# Side-chain substitutions in a minibinder against anthocyanidin 3-O-glucosyltransferase

The target was anthocyanidin 3-O-glucosyltransferase from *Prunus*, possibly only one domain of it. The binding site combined helical and loop residues, many of them aromatic or aliphatic, with an acidic and a basic side chain nearby. All structures and effects on binding were computed, not measured, and may be mistaken.

Target sequence: MVGNPKPQTHHVAVLAFPFGSHSSALLDVVLKLAPASPHVLFSFFTTSRANTSLLSKVSPSSFHNVEPHDVADGLPEGFVPSANFEEAIGLFLKAAPGNFMTGLKNAEAATGLKVRCLVTDAFFWFGGDMSEEIKVPWVPVWTSGPRSLLVHVETDFMRERVGTVTGKQSISFNCIL

Starting binder sequence: SEDDEEDRAILKIIYRIAKNGPDDFDLSEPPDIDSPEFQEAALAFGEKYGREDVVEELLDKFR

This is the structural model for those sequences.
Amino acid sequence: MVGNPKPQTHHVAVLAFPFGSHSSALLDVVLKLAPASPHVLFSFFTTSRANTSLLSKVSPSSFHNVEPHDVADGLPEGFVPSANFEEAIGLFLKAAPGNFMTGLKNAEAATGLKVRCLVTDAFFWFGGDMSEEIKVPWVPVWTSGPRSLLVHVETDFMRERVGTVTGKQSISFNCIL
Amino acid sequence: SEDDEEDRAILKIIYRIAKNGPDDFDLSEPPDIDSPEFQEAALAFGEKYGREDVVEELLDKFR
Repeated sequence: MVGNPKPQTHHVAVLAFPFGSHSSALLDVVLKLAPASPHVLFSFFTTSRANTSLLSKVSPSSFHNVEPHDVADGLPEGFVPSANFEEAIGLFLKAAPGNFMTGLKNAEAATGLKVRCLVTDAFFWFGGDMSEEIKVPWVPVWTSGPRSLLVHVETDFMRERVGTVTGKQSISFNCIL
Repeated sequence: SEDDEEDRAILKIIYRIAKNGPDDFDLSEPPDIDSPEFQEAALAFGEKYGREDVVEELLDKFR
């Protein structure tokens, strides 16, 4: 990275589910948004194992405004996830709200930019509570399955904070822009 | 497949959250995904958390 970096003025936290294809699909969404939003820093949070796998296929650090971050997976030392995927996912999810919040706060401290928008895998039911706690819009994103991108937005919350959203494409990304 | 196995685990977690709340990952085995009891609970989760499309897509995957 040489030369004058473009100044980022907005910070978006992206919380990815680290199992299956969820994290790669959500990263693909971020990599499409990042070039169109150069003033926005995207901090991409998932487990170390998922980030390592993603970096073997895509180099998100080659985008000046996308930063991967590892969060703890909530699994005890020596745990073998392939022996019981249900237990591994459950343990991760039980610890996830705290582990993601810690990662988010560390990223704010490191960059000096408060998170303005919380983008999460749509499965993360706790995303709404988390976004209310930090007082930012919440953008749940569902990319799993045979369909193209499906984005859910808490309509009433978004209308009060970032303006009216009409239709699926009019989902306001003021928090991203 | 690995994605199928993980999506089944997600559905089971959805059932448990619908029945017991998000803070109790009770280890009892849920009913079969095909059962009316399971599908009603999963749809209730979708309504409660605004995730109807997610829940319907997951249920459709295993029909």

The 63-residue binder laid its first helix across target Phe17, Phe19, Phe85, Glu86, Ile89, Leu93 and Phe123. Its second helix met target Trp125, and its third met Ala122 and Trp142. Each variant was built on the best design so far, the incumbent, and compared with it. Substituted residues always belong to the binder.

## Glu6Ile

Glu6, in the first helix, lay against target Phe19, Phe85 and Ile89 and hydrogen-bonded to the Gly20 backbone. When isoleucine was tried, modelled binding rose sharply, and this variant became the incumbent. Ile6 kept Phe19 and Phe85 as partners, while binder Asp3 gained a hydrogen bond to target Ser21. Removing a carboxylate from nonpolar surroundings probably outweighed the lost backbone bond.

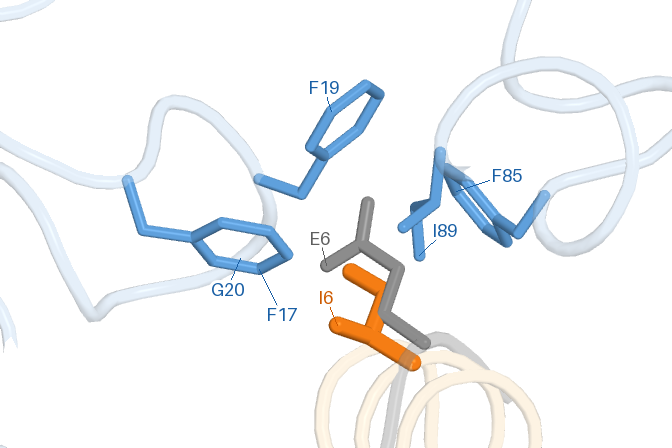
Glu6Ile near target Phe19, Phe85 and Ile89, with the old side chain gray, the new one orange and target residues blue. Only one of the repeated predictions is pictured each time, with dashes for its possible hydrogen bonds; the description keeps to bonds found in a majority of the models.

## Ile6Gly

Ile6 rested on target Phe19 and Phe85. In the predictions, glycine appeared highly detrimental to binding and was rejected. Gly6 only grazed target Phe85 and Ile89, and binder Ile13 lost hold of Ile89. Evidently removing charge was not enough: the position seemed to need nonpolar bulk, and glycine may also have loosened the helix.

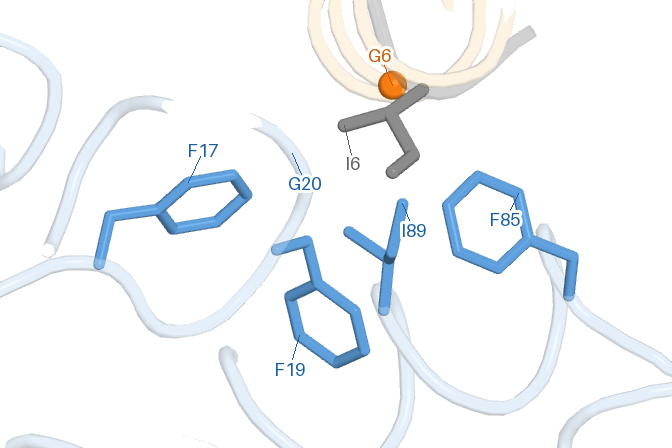
Ile6Gly beside target Phe19, Phe85 and Ile89.

## Ile10Phe, Phe25Tyr, Arg51Gln and Val54Leu

Ile10 contacted target Phe17 and Phe123, and the loop residue Phe25 met Leu93, Lys94 and Trp125. In the third helix, Arg51 hydrogen-bonded to the target Ala122 backbone and lay along Ala122, Trp138 and Pro140, while Val54 touched Ala122 and Trp142. With these substitutions the binder was predicted to bind better, and all four entered the incumbent.

Phe10 spanned target Leu93, Phe123 and Trp125, Leu54 added Phe123, and binder Ile6 now reached Phe17 and Ile89. Tyr25 shifted to target Gly90, and Gln51 kept just the backbone bond. Fuller packing around Phe123 may have helped, although no substitution could be credited separately.

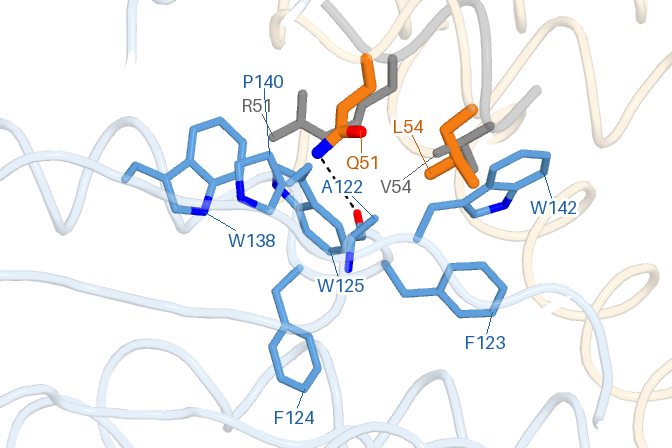
Arg51Gln and Val54Leu near target Ala122, Phe123, Trp138 and Trp142.

## Asp3Glu, Phe10Gln, Arg16His and Asp53Leu

Asp3 hydrogen-bonded to target Ser21, Phe10 sat among Leu93, Phe123 and Trp125, Arg16 formed a salt bridge with Glu86, and Asp53 brushed Thr166. This set was predicted to be strongly detrimental and was discarded. Glu3 preserved the Ser21 bonds and Leu53 found target Trp142, but His16 lost the salt bridge. Gln10 left target Leu93 and Trp125 for Phe17 and a hydrogen bond to His22. Placing an amide in this hydrophobic cluster was one plausible cost.

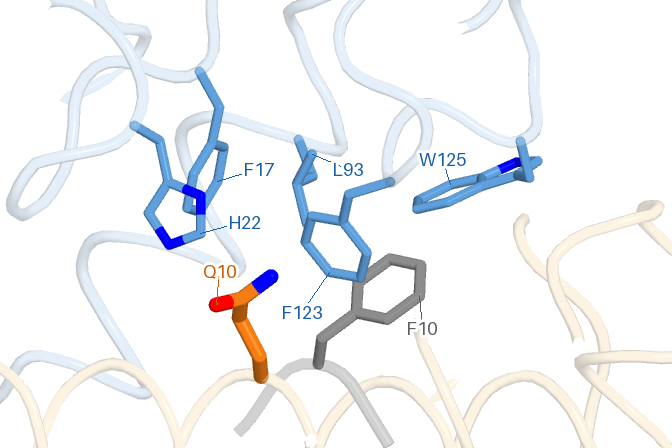
Phe10Gln with target Phe17, His22, Leu93, Phe123 and Trp125.

## Ile14Ala

Ile14, in the first helix, had no persistent target partner in the incumbent. Alanine left the modelled binder about as sticky as before and was not adopted. Ala14 also made no lasting contact, suggesting that bulk was dispensable here.

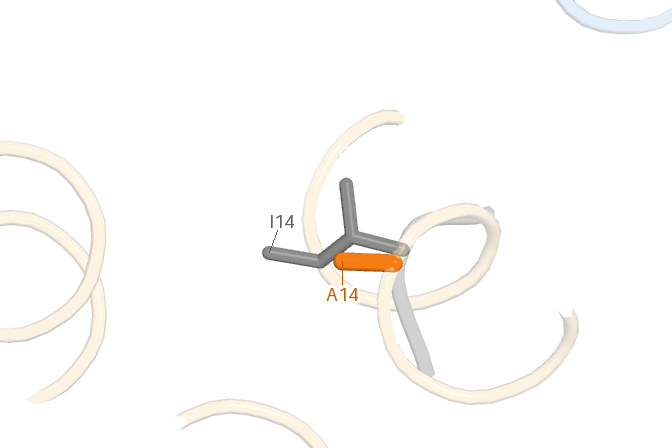
Ile14Ala, with no target residue close enough to draw.

## Ala42Val

Ala42, in the second helix, did not engage the target. The valine variant was expected to bind much like the incumbent, which was retained. Val42 likewise stayed clear, so its added carbons presumably had nothing on the target to cover.

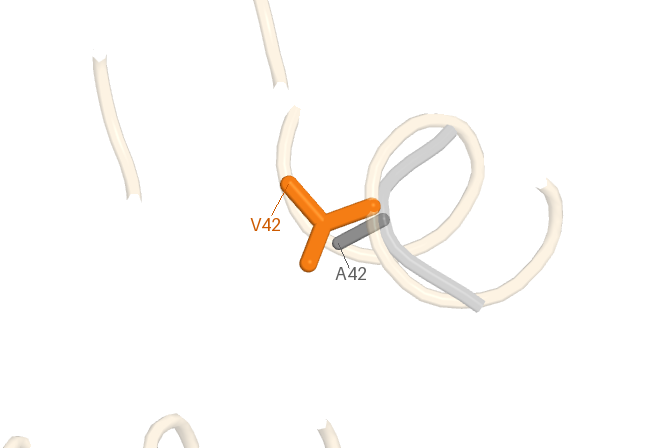
Ala42Val, with no target residue within drawing range.

## Arg16Tyr, Tyr25Phe, Glu57Ala and Leu58Gln

Arg16 paired with target Glu86 and Tyr25 lay on Gly90; in the third helix, Glu57 leaned on Trp142 and Leu58 skimmed Phe123. With these replaced, modelled binding held steady, and the incumbent stood. Tyr16 gave up the salt bridge, Phe25 engaged target Lys94 and Trp125, Ala57 still touched Trp142, and Gln58 met Phe123 and Trp142. The salt bridge was apparently either dispensable or offset by these contacts.

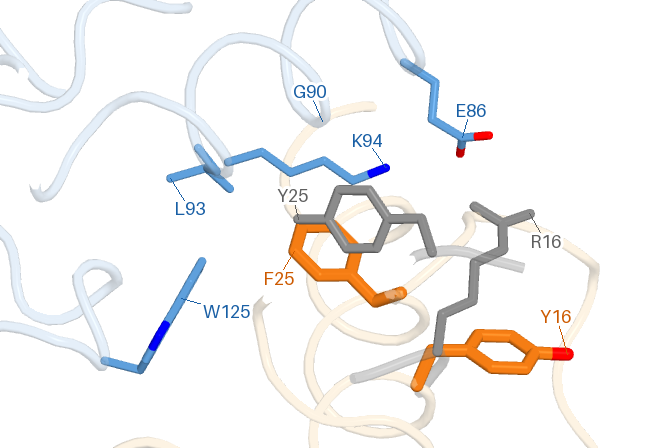
Tyr25Phe and Arg16Tyr near target Glu86, Gly90, Lys94 and Trp125.

## Glu5Phe, Ile6Leu, Ile17Leu and Glu47Phe

Glu5 grazed target Phe85, Ile6 covered Phe17, Phe19 and Ile89, binder Ile17 met Trp125, and Glu47 had no partner. The combination appeared detrimental to computed binding and was dropped. Both leucines retained their predecessors' partners, Phe5 settled on target Phe85 and Glu86, and Phe47 remained free. However, binder Glu2, Ala9 and Phe10 lost target Phe85, Glu86 and Leu93, respectively, perhaps because the first helix sat differently.

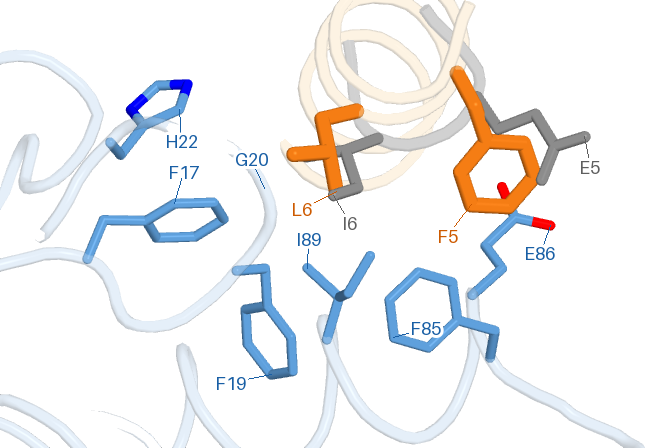
Ile6Leu and Glu5Phe beside target Phe17, Phe19, Phe85 and Ile89.

## Ile6Phe, Phe10Met, Ile13Val and Gln51Val

Ile6 and Phe10 occupied their hydrophobic patches, Ile13 rested on target Ile89 and Leu93, and Gln51 bonded to the Ala122 backbone. With these substitutions the binder was expected to bind far worse, and none was kept. Met10 matched the partners of Phe10, but Phe6 traded target Phe17 for Gly20 and Phe85. Val13 scarcely reached Ile89 or Leu93, and Val51 exchanged the hydrogen bond for contact with target Trp138. Crowding at position 6 and underfilling at 13 were both possible causes.

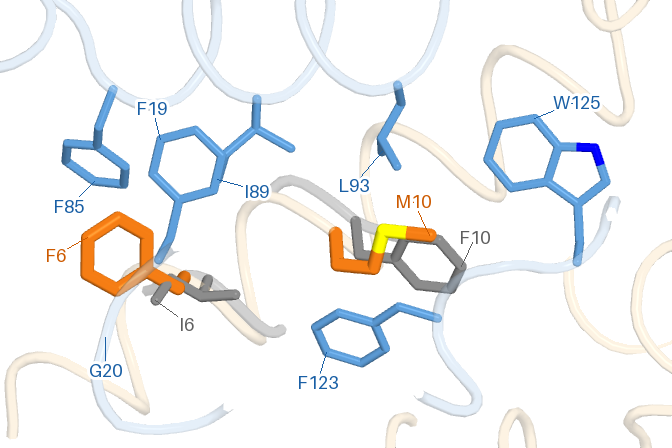
Ile6Phe and Phe10Met among target Phe19, Phe85, Leu93, Phe123 and Trp125.

## Asp7Gln, Ile17Trp, Gln51Phe and Asp53Val

Asp7 lightly touched target His22, Phe123 and Ser144, binder Ile17 met Trp125, Gln51 bonded to Ala122, and Asp53 brushed Thr166. These substitutions were predicted to impair binding and were set aside. Gln7 reached target Trp142, Val53 had no partner, and Trp17 and Phe51 both pressed on Trp125. Trp17 also took up target Leu93 as binder Ile13 lost it, so the large rings may have displaced existing packing.

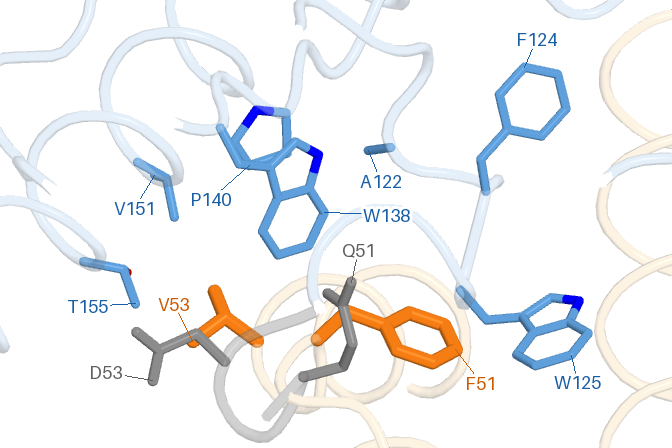
Gln51Phe and Asp53Val near target Ala122, Trp125, Trp138 and Val151.

## Asp3Arg, Asp7Arg, Ala9Phe and Glu52Pro

Asp3 bonded to target Ser21, Asp7 lay near His22, Ala9 abutted Glu86, and Glu52 made no contact. The changes rendered the modelled binder much less sticky and were rejected. The complex could not be placed reliably, so contacts offered no explanation. Two charge reversals, a ring in a close-fitting position and a helical proline were all potential liabilities.

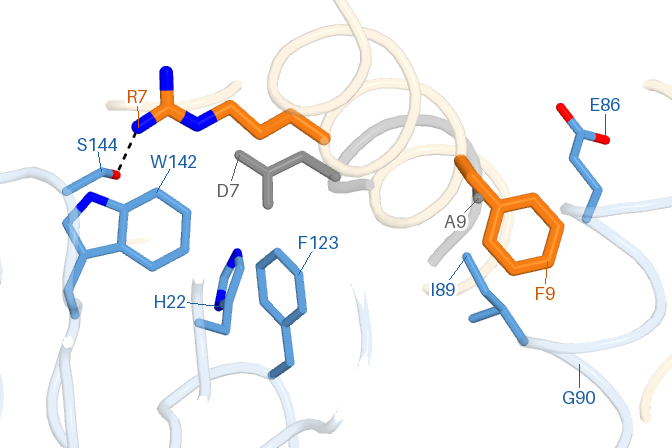
Ala9Phe and Asp7Arg with target His22, Glu86, Ile89 and Phe123.

## Phe10Leu

Phe10 bridged target Leu93, Phe123 and Trp125. The leucine variant was predicted to bind far worse than the incumbent, which remained. Leu10 touched target Phe17 and Phe123, as isoleucine had, and binder Ile13 lost Leu93. Hydrophobicity alone thus seemed insufficient; the side chain probably had to extend to Leu93 and Trp125.

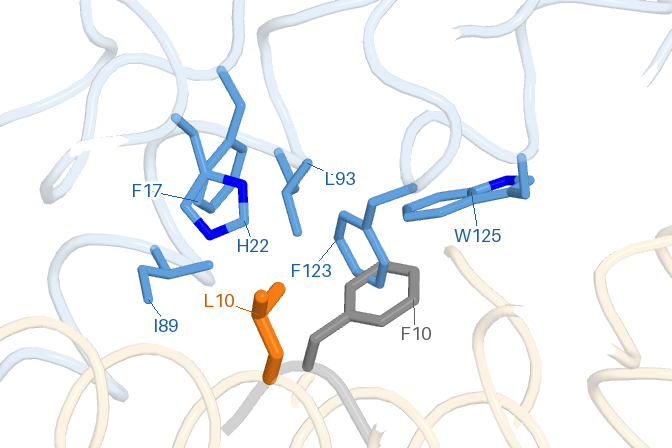
Phe10Leu amid target Phe17, Leu93, Phe123 and Trp125.

## Glu2Met, Asp7Val, Glu52Lys and Leu58Ile

Glu2 lay on target Phe85, Asp7 and Leu58 bordered Phe123, and Glu52 was free. When these substitutions were tried, modelled binding fell, and they were not retained. Met2 kept Phe85, Ile58 met target Trp142, and Val7 and Lys52 contributed little contact. Binder Phe10 lost target Leu93 and binder Leu54 lost Phe123, which may have mattered, although the substitution responsible was unclear.

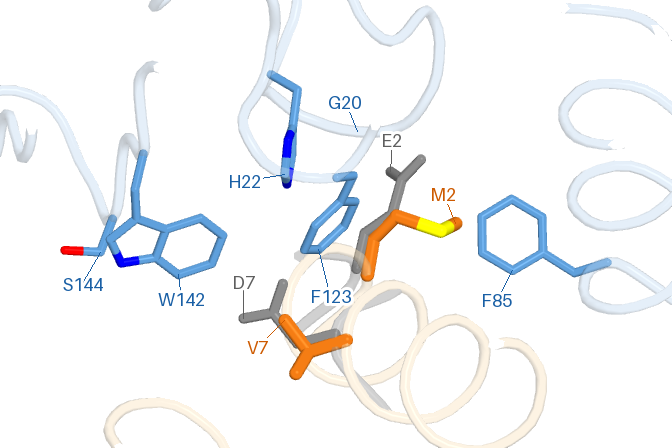
Glu2Met and Asp7Val near target His22, Phe85, Phe123 and Trp142.

## Lys12Arg, Ile17Tyr, Phe45Gln and Tyr49Trp

Lys12 lay against target Glu86, while binder Ile17, Phe45 and Tyr49 surrounded Trp125. The set appeared inconsequential for predicted binding, leaving the incumbent in place. Arg12 formed a salt bridge with Glu86, and Tyr17 and Trp49 maintained contact with Trp125, whereas Gln45 withdrew. The surroundings of Trp125 seemed adaptable, though gains and losses may have cancelled.

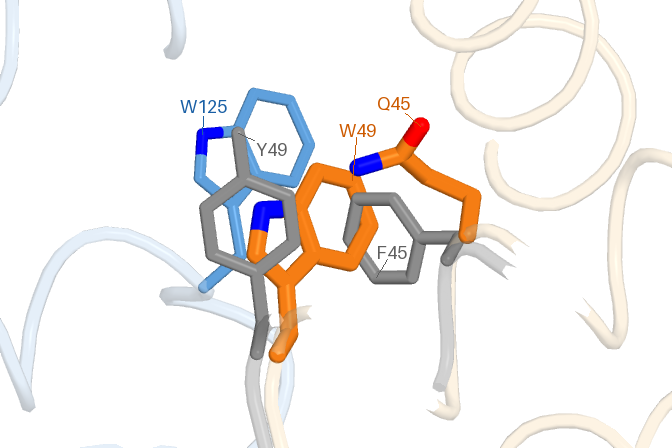
Tyr49Trp and Phe45Gln beside target Trp125.

## Ile6Phe, Phe10Met, Gln51Leu and Glu57Pro

Ile6 covered target Phe17, Phe19 and Ile89, Phe10 reached Leu93, Phe123 and Trp125, Gln51 bonded to Ala122, and Glu57 met Trp142. With these changes the binder was expected to bind worse, and they were discarded. Met10 and Pro57 preserved those partners, Phe6 again left Phe17, and Leu51 swapped the hydrogen bond for target Trp125, Trp138 and Pro140. Both Phe6 variants also separated binder Lys12 from target Glu86, hinting at a shifted helix, although proline could have contributed here.

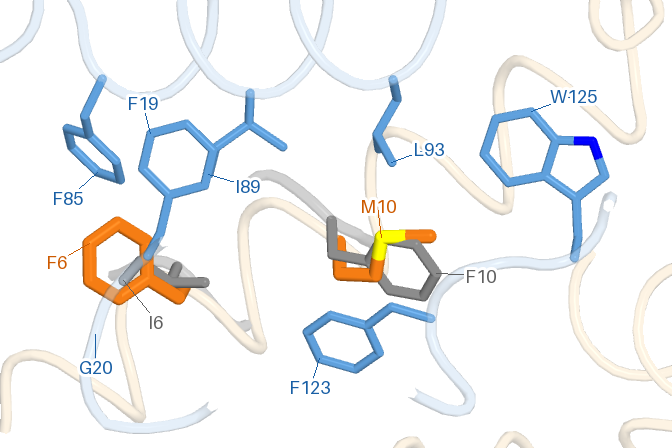
Ile6Phe and Phe10Met with target Phe19, Gly20, Ile89, Leu93 and Trp125.

## Ala18Tyr, Asp23Glu, Pro31Val and Gln51Arg

Ala18 and the loop residue Pro31 had no partners, Asp23 brushed target Lys94, and Gln51 bonded to Ala122. This combination was predicted to be neutral and was not adopted. The first three positions remained peripheral, while Arg51 lay along target Trp138 and Pro140 without the backbone bond. That bond was therefore probably not essential.

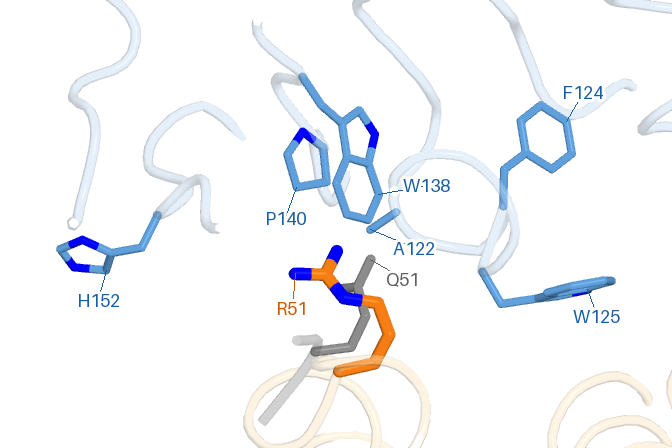
Gln51Arg near target Ala122, Trp138 and Pro140.

## Phe10Met

Phe10 packed against target Leu93, Phe123 and Trp125. Methionine alone left the modelled binder about equally sticky, and phenylalanine was kept. Met10 reached the same partners, suggesting that nonpolar reach mattered more than aromaticity. The losses in the earlier Met10 variants therefore probably arose from their other substitutions.

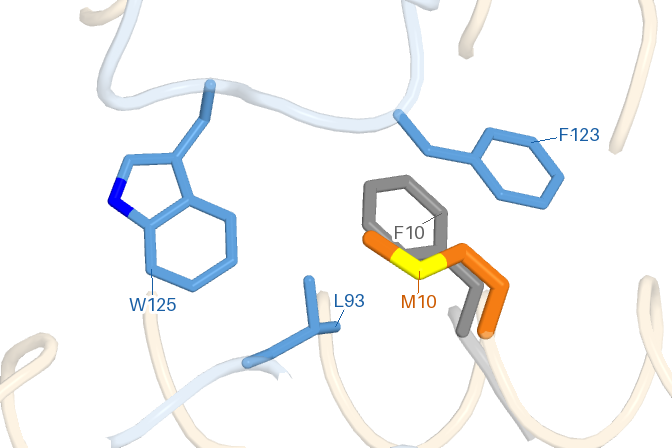
Phe10Met among target Leu93, Phe123 and Trp125.

## Asp53Glu

Asp53, in the third helix, made only glancing contact with target Thr166. The glutamate variant was predicted to bind about as well as the incumbent and did not replace it. Glu53 remained equally marginal, consistent with a conservative change at the interface edge.

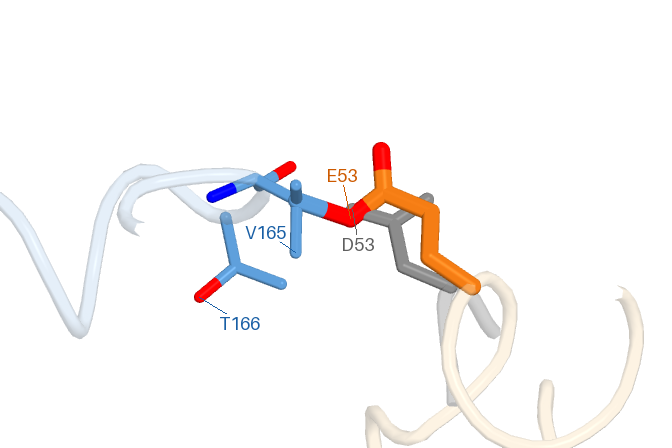
Asp53Glu beside target Val165 and Thr166.

## The resulting design and the preferences of the site

The best design carried Glu6Ile, Ile10Phe, Phe25Tyr, Arg51Gln and Val54Leu. It was predicted to bind far better than the starting binder, with a confidently modelled interface.

Final binder sequence: SEDDEIDRAFLKIIYRIAKNGPDDYDLSEPPDIDSPEFQEAALAFGEKYGQEDLVEELLDKFR

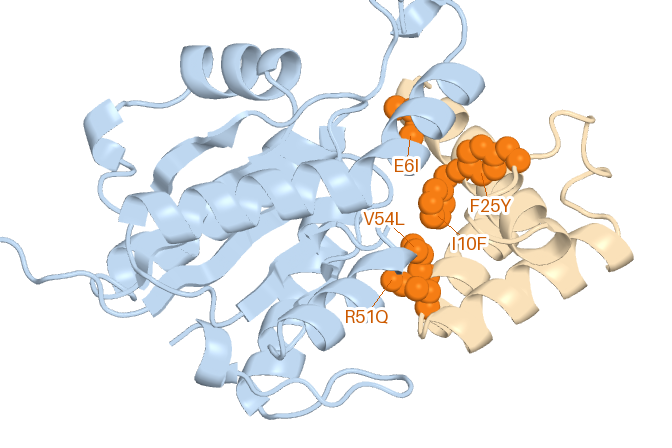
The final complex, with the target pale blue, the binder pale orange and side chains differing from the start as orange spheres.

The predictions favored an interface anchored by binder positions 6 and 10. Position 6, facing target Phe17, Phe19 and Ile89, was best served by isoleucine; glutamate and glycine fared much worse, while leucine and phenylalanine occurred only in unfavorable combinations. Position 10 called for phenylalanine or methionine, nonpolar and long enough to span target Leu93, Phe123 and Trp125. Leucine should be avoided there, and probably glutamine.

Support was less direct for binder Ile13 against target Ile89 and Leu93, Leu54 against Ala122, Phe123 and Trp142, hydrophobic cover for Trp125, and a hydrogen-bonding residue at position 3 beside target Ser21. Binder positions 14, 42 and 53 tolerated the single changes tried. Combinations that introduced helical prolines or large rings at positions 5, 6, 9 or 51 fared poorly. Overall, the predictions favored well-fitted nonpolar side chains along the first helix over added bulk or any particular salt bridge.